# Recognition of an aminopeptidase P family N-terminal domain by a nanobody

Target, from the aminopeptidase P family N-terminal domain-containing protein of a Mesorhizobium species: MNEPTNSGMDFPVEEYRTRLQRTQEEMAKHDLPVLLLHQPENIQYLTGLDSGAGFFSYHAVAVPSHGDPVLILRDVEIPAAHVTSWVRSHTSYA

Starting nanobody (VHH), numbered sequentially along the chain: DVQLQASGGGSVQAGGSLRLSCVASQNLSDDALLGWYRQVPGSQRERVALILLVLTGYAGSVEGRFTISRDNAKNSIYLQMNNLKPEDSAVYYCRASDDGDYWGQGTQVTVSS

A model of the two together, with the target as the first chain:
Amino acid sequence: MNEPTNSGMDFPVEEYRTRLQRTQEEMAKHDLPVLLLHQPENIQYLTGLDSGAGFFSYHAVAVPSHGDPVLILRDVEIPAAHVTSWVRSHTSYA
Amino acid sequence: DVQLQASGGGSVQAGGSLRLSCVASQNLSDDALLGWYRQVPGSQRERVALILLVLTGYAGSVEGRFTISRDNAKNSIYLQMNNLKPEDSAVYYCRASDDGDYWGQGTQVTVSS
């Protein structure tokens, strides 16, 4: 029995959660309560998000030292987040 | 002890670019917190950019304009600053934090309108 991966994700959810856990461990070592990532490759590295945009669309991820990250997206990017990312917490704007 | 030497500051017109460099006297560990900070006289030092592991983070005011990077072979940390604005004028300090907490001496960036 294979658990389905999100059809647009490059890696299984477990890989992204491992990356997140290591990041959060390092954040704790350095007393960083939150990390705000803006670079598309960094966001994709932790969350899988791939909107396919080649343009400068603002999106970010807020990574707390504990718990799940929150994607910060335009409303139109939410369908791509649903397909490509394991992260379900979103804050969106028009 | 690690010594950090910052350079690359200068005067530039708004819209211009500068590249700051920070050379460490010793290898920086892969899990060190690396960063660039800036300070305007009379204000507290603010974090501008950081590297943690493979990740890079930025202050909202510089997002999309500044890029932090490292070159392990040269023990160096860089800050590429594009589309500079007068409010970016400040002394910029590099930082490396691992077993100890080390700061560069600062390099002045002045952006004229």

The site on the target has a helical side, bearing Arg22, Thr23, Glu26, Met27, Lys29 and His30, followed by a loop with Asp31 and Leu32. A hydrophobic strand runs from Val34 to Leu37 and leads through His38 and Gln39 to a second helical stretch with Asn42, Tyr45 and Leu46. The nanobody meets this surface mainly through CDR2.

All structures and binding effects described here are computed, not measured. Each mutant is built on the running best and compared with it, and its changes are carried forward only if it is predicted to bind better.

## G57D

The G57D mutant is predicted to bind the target better. Gly57, in CDR2, only grazes the target's Leu36. Aspartate packs against the target's Leu35 and hydrogen-bonds to the backbone of Leu36, probably helping by giving the strand a polar partner. Elsewhere, nanobody Leu50 gains contact with target Leu32, while nanobody Asp31 loses its salt bridge to target Lys29. This mutant becomes the running best.

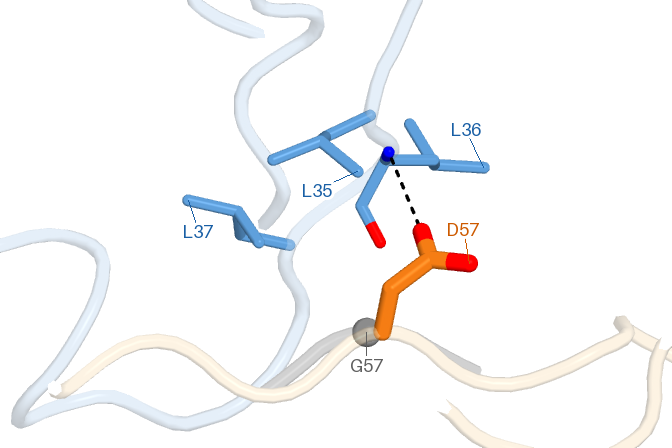
G57D beside target Leu35, Leu36 and Leu37, with the old side chain in gray, the new one in orange and target residues in blue. Each close-up shows one of several predicted models, with close polar atoms joined by dashes; the text goes by what most predictions agree on, which may be fewer bonds.

## L53R and V54I

Following L53R and V54I, the target is expected to be bound far worse than by the running best. In CDR2, Leu53 lies against the target's Arg22 and Glu26, and Val54 against its Tyr45. The mutant cannot be placed reliably on the target. Arginine could pair with Glu26 but might be repelled by Arg22, although the effect of isoleucine cannot be separated out.

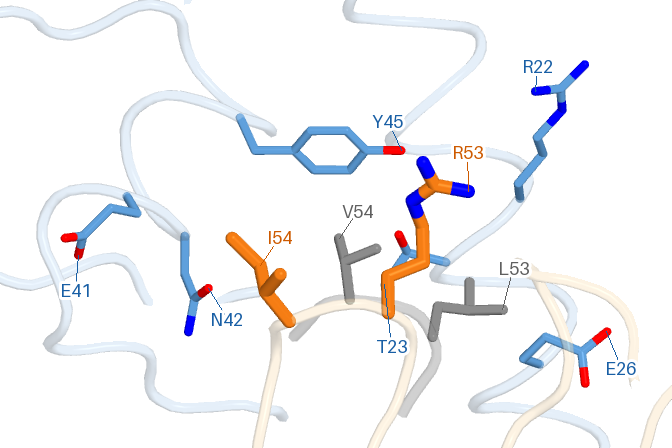
L53R and V54I with target Arg22, Glu26 and Tyr45.

## L52F and T56L

The L52F/T56L mutant is classed as strongly affinity-reducing in the prediction. Leu52 of CDR2 rests on the target's Glu26 and Met27, while Thr56 hydrogen-bonds to the target's Asn42 through both side chain and backbone. No dependable binding mode emerges. Phenylalanine may crowd the helix, and leucine lacks threonine's hydroxyl; either could be responsible.

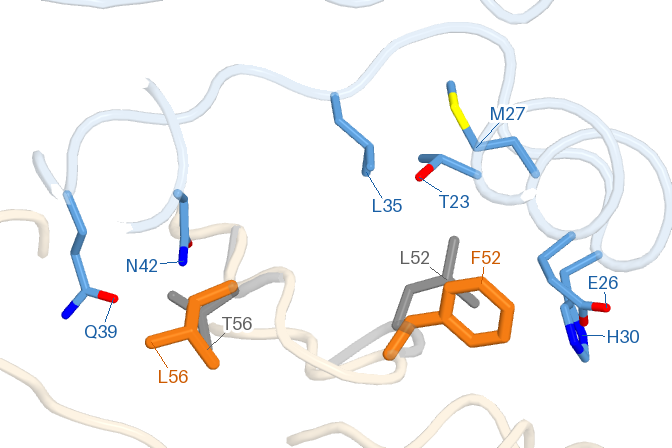
L52F and T56L overlaid on the earlier design's pose, with target Glu26, Met27 and Asn42.

## D31E and L52E

The D31E/L52E mutant is predicted to bind far worse. The nanobody's Asp31, in CDR1, already sits near the like charge of target Glu26. A second carboxylate replacing Leu52 would face that same glutamate and give up nonpolar packing on Met27. Repulsion is plausible, but the mutant's position is too uncertain to confirm it.

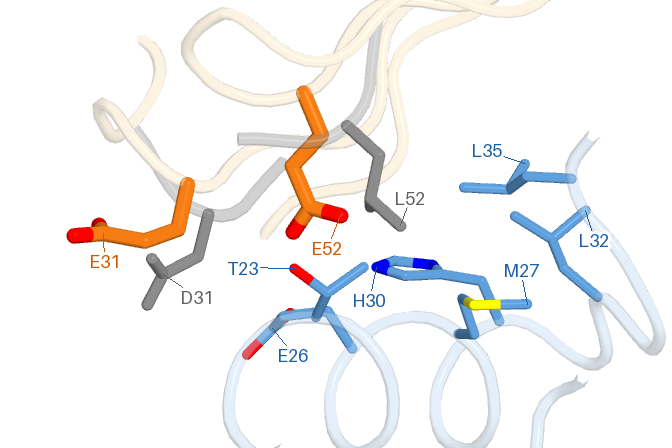
D31E and L52E overlaid on the earlier design's pose, with target Glu26, Met27 and His30.

## L55D and S97M

After L55D and S97M, computed binding is far weaker. Leu55 of CDR2 nestles among the target's Thr23, Leu37, Asn42 and Leu46, whereas Ser97 of CDR3 just brushes target His30. The mutant yields no trustworthy complex. Burying a carboxylate in leucine's largely nonpolar surroundings is the likelier cost, though neither change is tested alone.

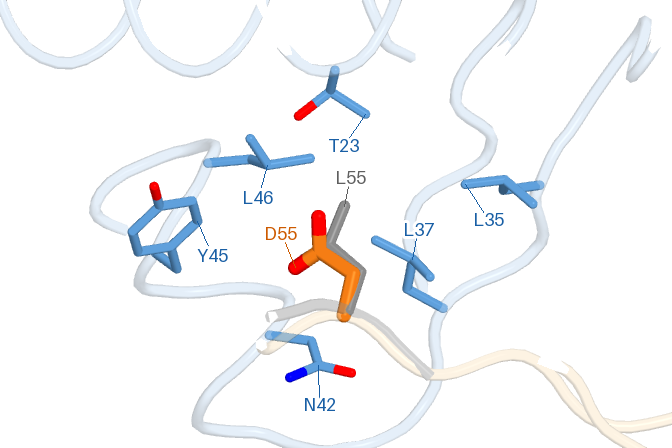
L55D overlaid on the earlier design's pose, with target Thr23, Leu37, Asn42 and Leu46.

## L33N, L52W and T56H

The L33N/L52W/T56H mutant falls in the class of large predicted affinity losses. It alters three contacts at once: CDR1's Leu33 with target His30, Leu52 with target Glu26 and Met27, and Thr56 with target Asn42. Asparagine offers less nonpolar surface, and the two rings demand more room. With the binding mode unresolved, these remain only possible causes.

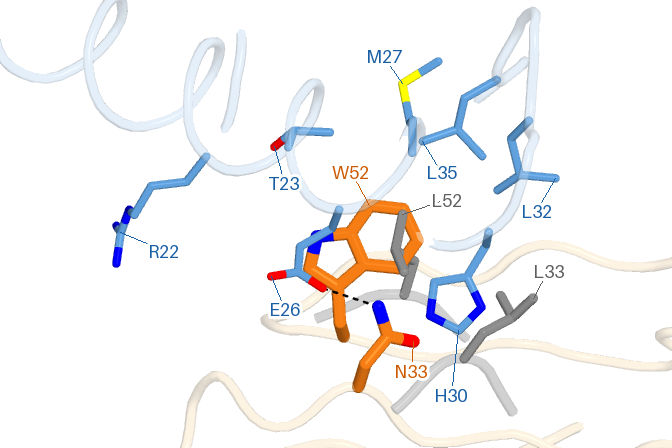
L33N and L52W with target Glu26, Met27 and His30.

## L33I, T56R and Y58W

The L33I/T56R/Y58W mutant is expected to bind far worse. Isoleucine reshapes the side chain facing target His30, arginine replaces the short hydroxyl-bearing partner of target Asn42, and tryptophan enlarges CDR2's Tyr58, which only skims target Leu36 and Gln39. The new contacts cannot be established, and no single change can be blamed.

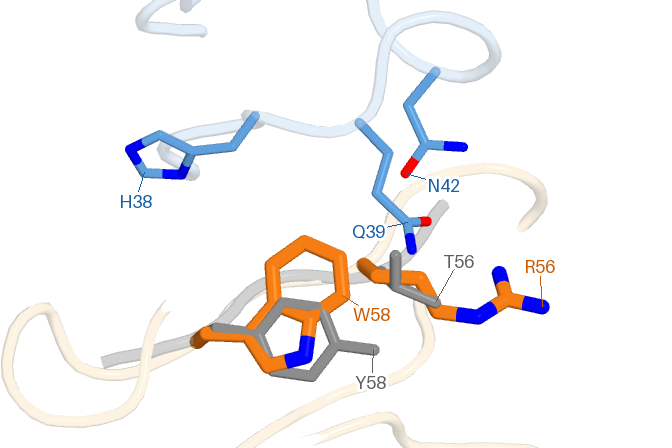
T56R and Y58W overlaid on the earlier design's pose, with target His38, Gln39 and Asn42.

## L50K

With L50K, the target is predicted to be bound far worse than by the running best. The nanobody's Leu50 packs against the target's Leu32, and with lysine there the complex is no longer well defined. This single change suggests that a charge is a poor substitute for the leucine pairing, since it is costly to strip of water.

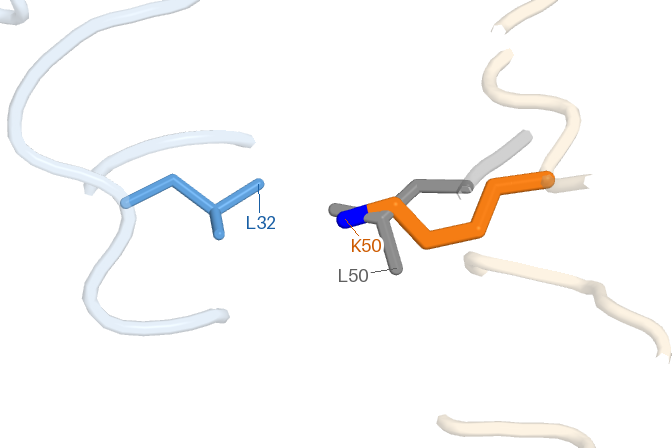
L50K beside target Leu32.

## D57E, Y58H and S97R

The D57E/Y58H/S97R mutant is classed as strongly affinity-enhancing in the prediction. Glu57 keeps the contacts with target Leu35 and the Leu36 backbone, and also reaches Leu37. His58, like the tyrosine before it, makes only glancing contact. Where Ser97 hardly reached target His30, Arg97 packs on it, hydrogen-bonds to its backbone and forms a salt bridge with the target's Asp31. Nanobody Leu50 also gains target Leu35.

Arginine's length and charge suit this end of the helix, but the gain belongs to the three changes together. All are carried into the new running best.

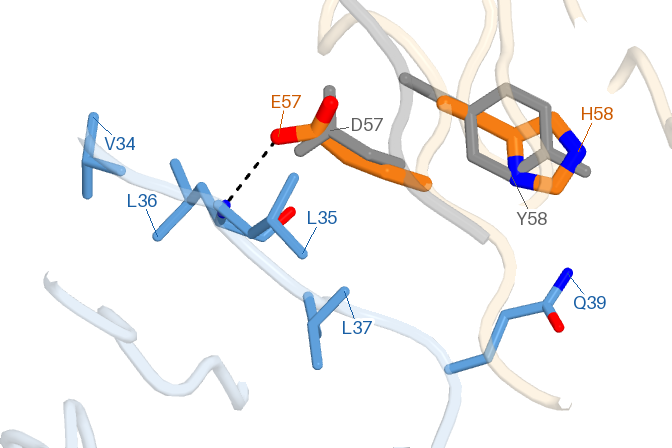
D57E and Y58H with target Leu35, Leu36, Leu37 and Gln39.

## V54F

The V54F mutant is predicted to bind about equally well. Phenylalanine packs on the target's Tyr45, as valine does, while nanobody Leu55 loses target Leu46 and nanobody Glu57 loses target Leu37. Any benefit from the larger ring may be offset by these losses. The running best keeps valine.

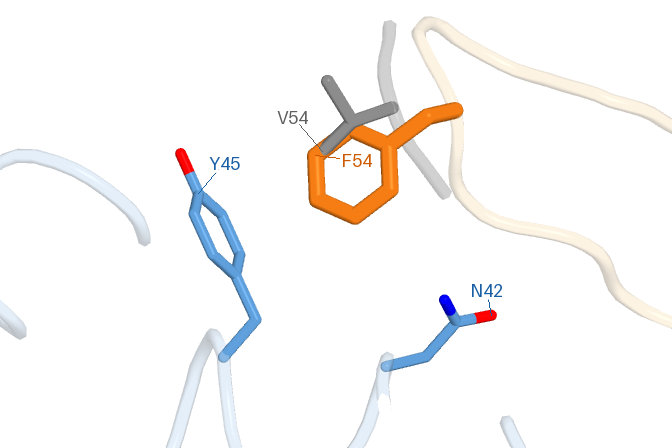
V54F with target Asn42 and Tyr45.

## T56R, E57T and R97S

Following T56R, E57T and R97S, modelled binding is far weaker. Arg56 keeps the backbone hydrogen bond to target Asn42 but loses threonine's side-chain bonds to Gln39 and Asn42. Thr57 no longer bonds to the target strand, and Ser97 gives up arginine's hold on target His30 and Asp31. The nanobody's Leu50 and Leu52 also lose target Leu35 and Met27, respectively. Weakening three polar anchors together probably explains the drop.

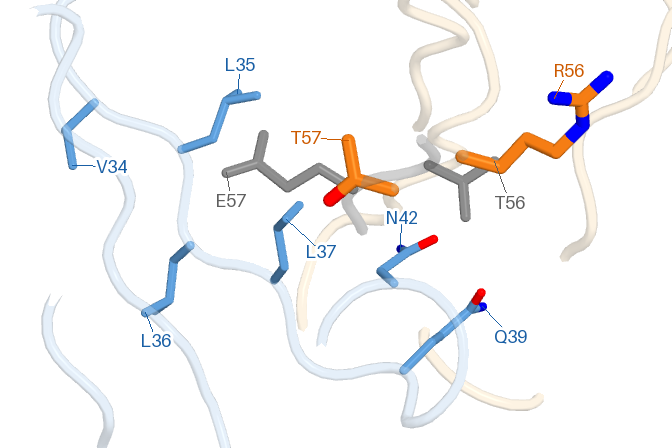
T56R and E57T with target Leu35, Leu36, Gln39 and Asn42.

## V54F and E57D

The V54F/E57D mutant is predicted to be affinity-enhancing. Phe54 packs on target Tyr45, and Asp57 retains target Leu35 and the Leu36 backbone bond but not Leu37. The nanobody's framework Glu63 gains a hydrogen bond to target His38. Meanwhile, nanobody Leu50 loses target Leu35, Leu55 loses target Leu46, and Arg97 loses its salt bridge.

These contacts do not readily explain the gain. Since V54F alone is about neutral, the shorter acid appears to be the better fit at position 57, at least alongside Phe54. Both changes enter the running best.

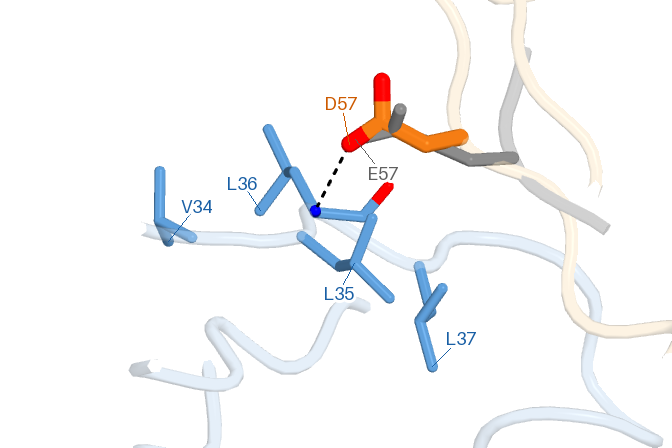
E57D with target Val34, Leu35, Leu36 and Leu37.

## L33Y

The L33Y mutant is expected to bind far worse. Tyrosine keeps leucine's packing on target His30 and adds target Leu32, so the contacts do not account for the result. The bulkier, more polar side chain may simply fit less well: touching more of the target need not help.

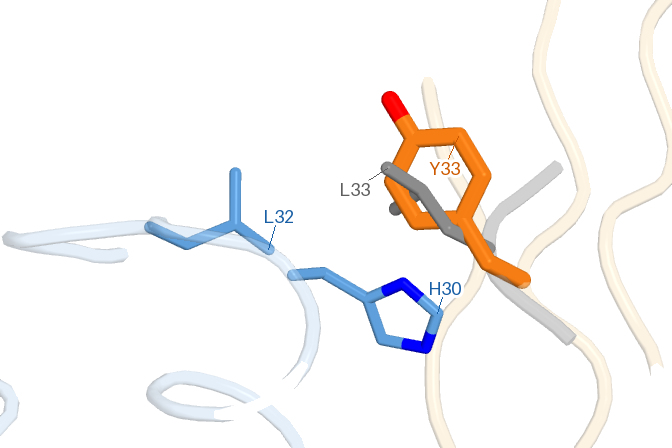
L33Y with target His30 and Leu32.

## F54V, D57L and R97D

After F54V, D57L and R97D, the target is predicted to be bound far worse. Val54 still meets target Tyr45, but Leu57 loses the Leu35 packing and Leu36 backbone bond, and only grazes target Leu37. Asp97 packs on and hydrogen-bonds to target His30, though it puts a negative charge near target Asp31.

Nanobody Glu63 gains a bond to target Gln39, while Leu50, Leu52 and Leu55 lose target Leu32, Met27 and Thr23, respectively. The lost strand bond and thinner packing probably both contribute.

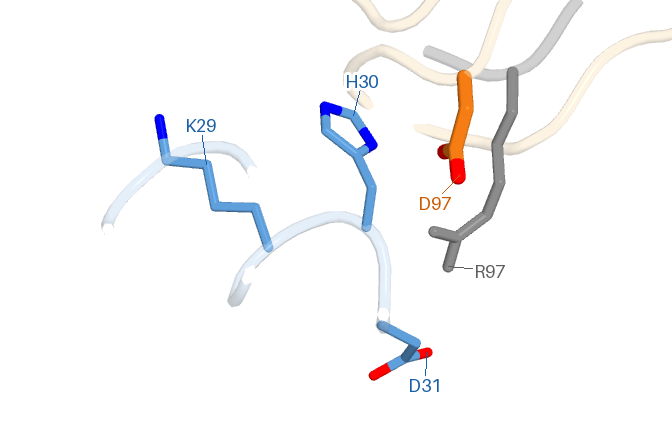
R97D with target Lys29, His30 and Asp31.

## D31Q, L52R and L53Y

The prediction classes the D31Q/L52R/L53Y mutant as strongly affinity-reducing. In the running best, nanobody Asp31 forms a salt bridge with target Arg22. Glutamine would forfeit this, even as it relieves repulsion from target Glu26. Arginine and tyrosine replace the two leucines lying on that helix and may fit poorly, but no reliable complex is obtained to show it.

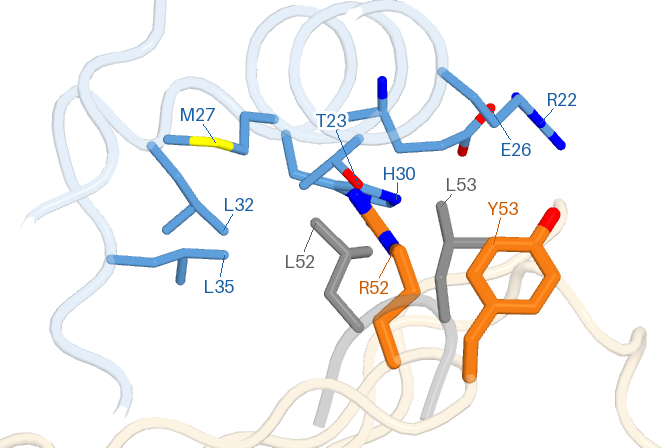
L52R and L53Y overlaid on the earlier design's pose, with target Arg22, Glu26 and Met27.

## L52R, L53R and T56Q

The L52R/L53R/T56Q mutant is predicted to bind far worse, and its placement is uncertain. Two arginines near target Glu26 might seem complementary, but they replace leucine packing on Arg22, Glu26 and Met27. Glutamine also lengthens the partner of target Asn42. Any attraction to Glu26 apparently fails to compensate for the combined disturbance.

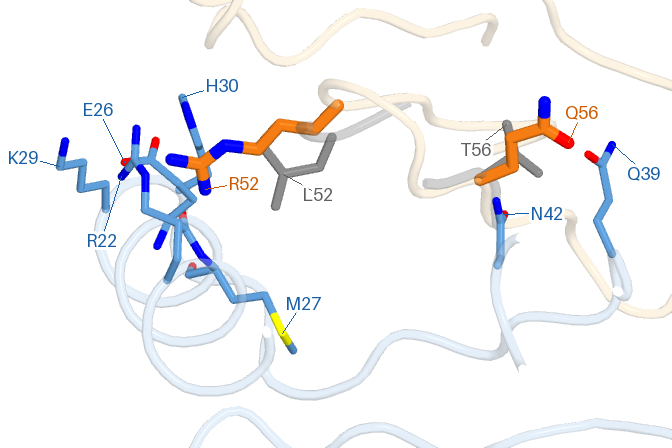
L52R and T56Q overlaid on the earlier design's pose, with target Glu26, Met27 and Asn42.

## T56S, H58Y and R97T

With T56S, H58Y and R97T, expected binding is far weaker, and no clear binding mode remains. Serine retains a hydroxyl for target Asn42 but lacks the methyl group that may orient it. Tyrosine replaces a histidine that scarcely meets target Leu36, and threonine may be too short to reproduce Arg97's packing on target His30. Their separate effects are unknown.

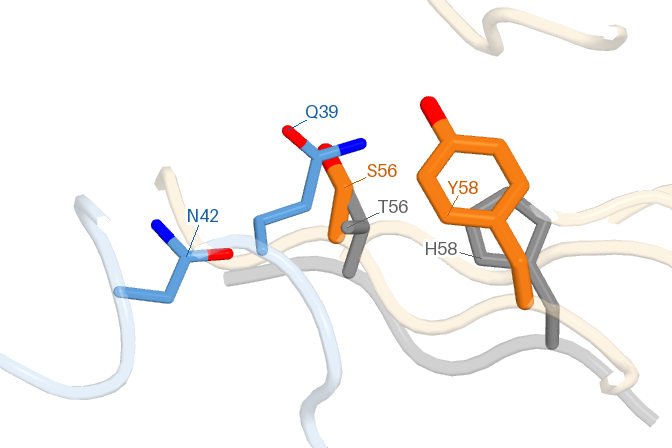
T56S and H58Y with target Gln39 and Asn42.

## L52G

The L52G mutant is classed as a large predicted loss of affinity. Glycine removes the side chain resting on target Glu26 and Met27 and makes the CDR2 backbone more flexible. The nanobody can no longer be positioned with confidence. As an isolated change, this supports an important role for Leu52, whether in packing or in shaping the loop.

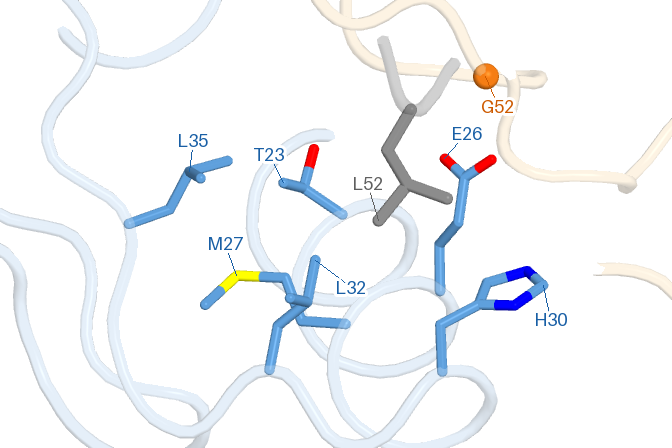
L52G with target Glu26, Met27 and His30.

## The resulting design

The best design overall is the mutant obtained with V54F and E57D. It differs from the start by V54F, G57D, Y58H and S97R, and is predicted to bind far better, with a confidently modelled interface.

Its sequence is: DVQLQASGGGSVQAGGSLRLSCVASQNLSDDALLGWYRQVPGSQRERVALILLFLTDHAGSVEGRFTISRDNAKNSIYLQMNNLKPEDSAVYYCRARDDGDYWGQGTQVTVSS

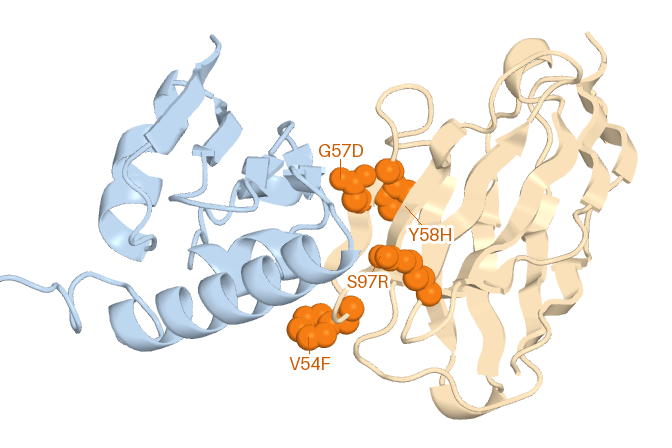
The whole final complex, with the target in pale blue, the nanobody in pale orange and side chains that differ from the start as orange spheres.

## What the target asks of a binder

The predictions favor a CDR2 that combines aliphatic packing with short polar anchors. Leucines at nanobody positions 50, 52, 53 and 55 cover the target's Leu32, the helix from Arg22 to Met27, and Leu37. The evidence is most direct for positions 50 and 52, which are each changed alone. Position 54 accepts valine or phenylalanine against target Tyr45.

Among the polar contacts, the predictions favor threonine at 56, bonded to target Asn42, and an acid at 57, bonded to the target's Leu36 backbone, with aspartate preferred alongside Phe54. Around target His30 they favor leucine at 33 and arginine at 97, although Arg97, like Thr56 and His58, is never tested in isolation. Nanobody Asp31 and Glu63 add contacts with target Arg22 and His38.

The predictions argue against putting charges in place of the packing leucines, removing or enlarging the side chain at 52, placing tyrosine at 33, and giving up the hydrogen bonds at 56 and 57.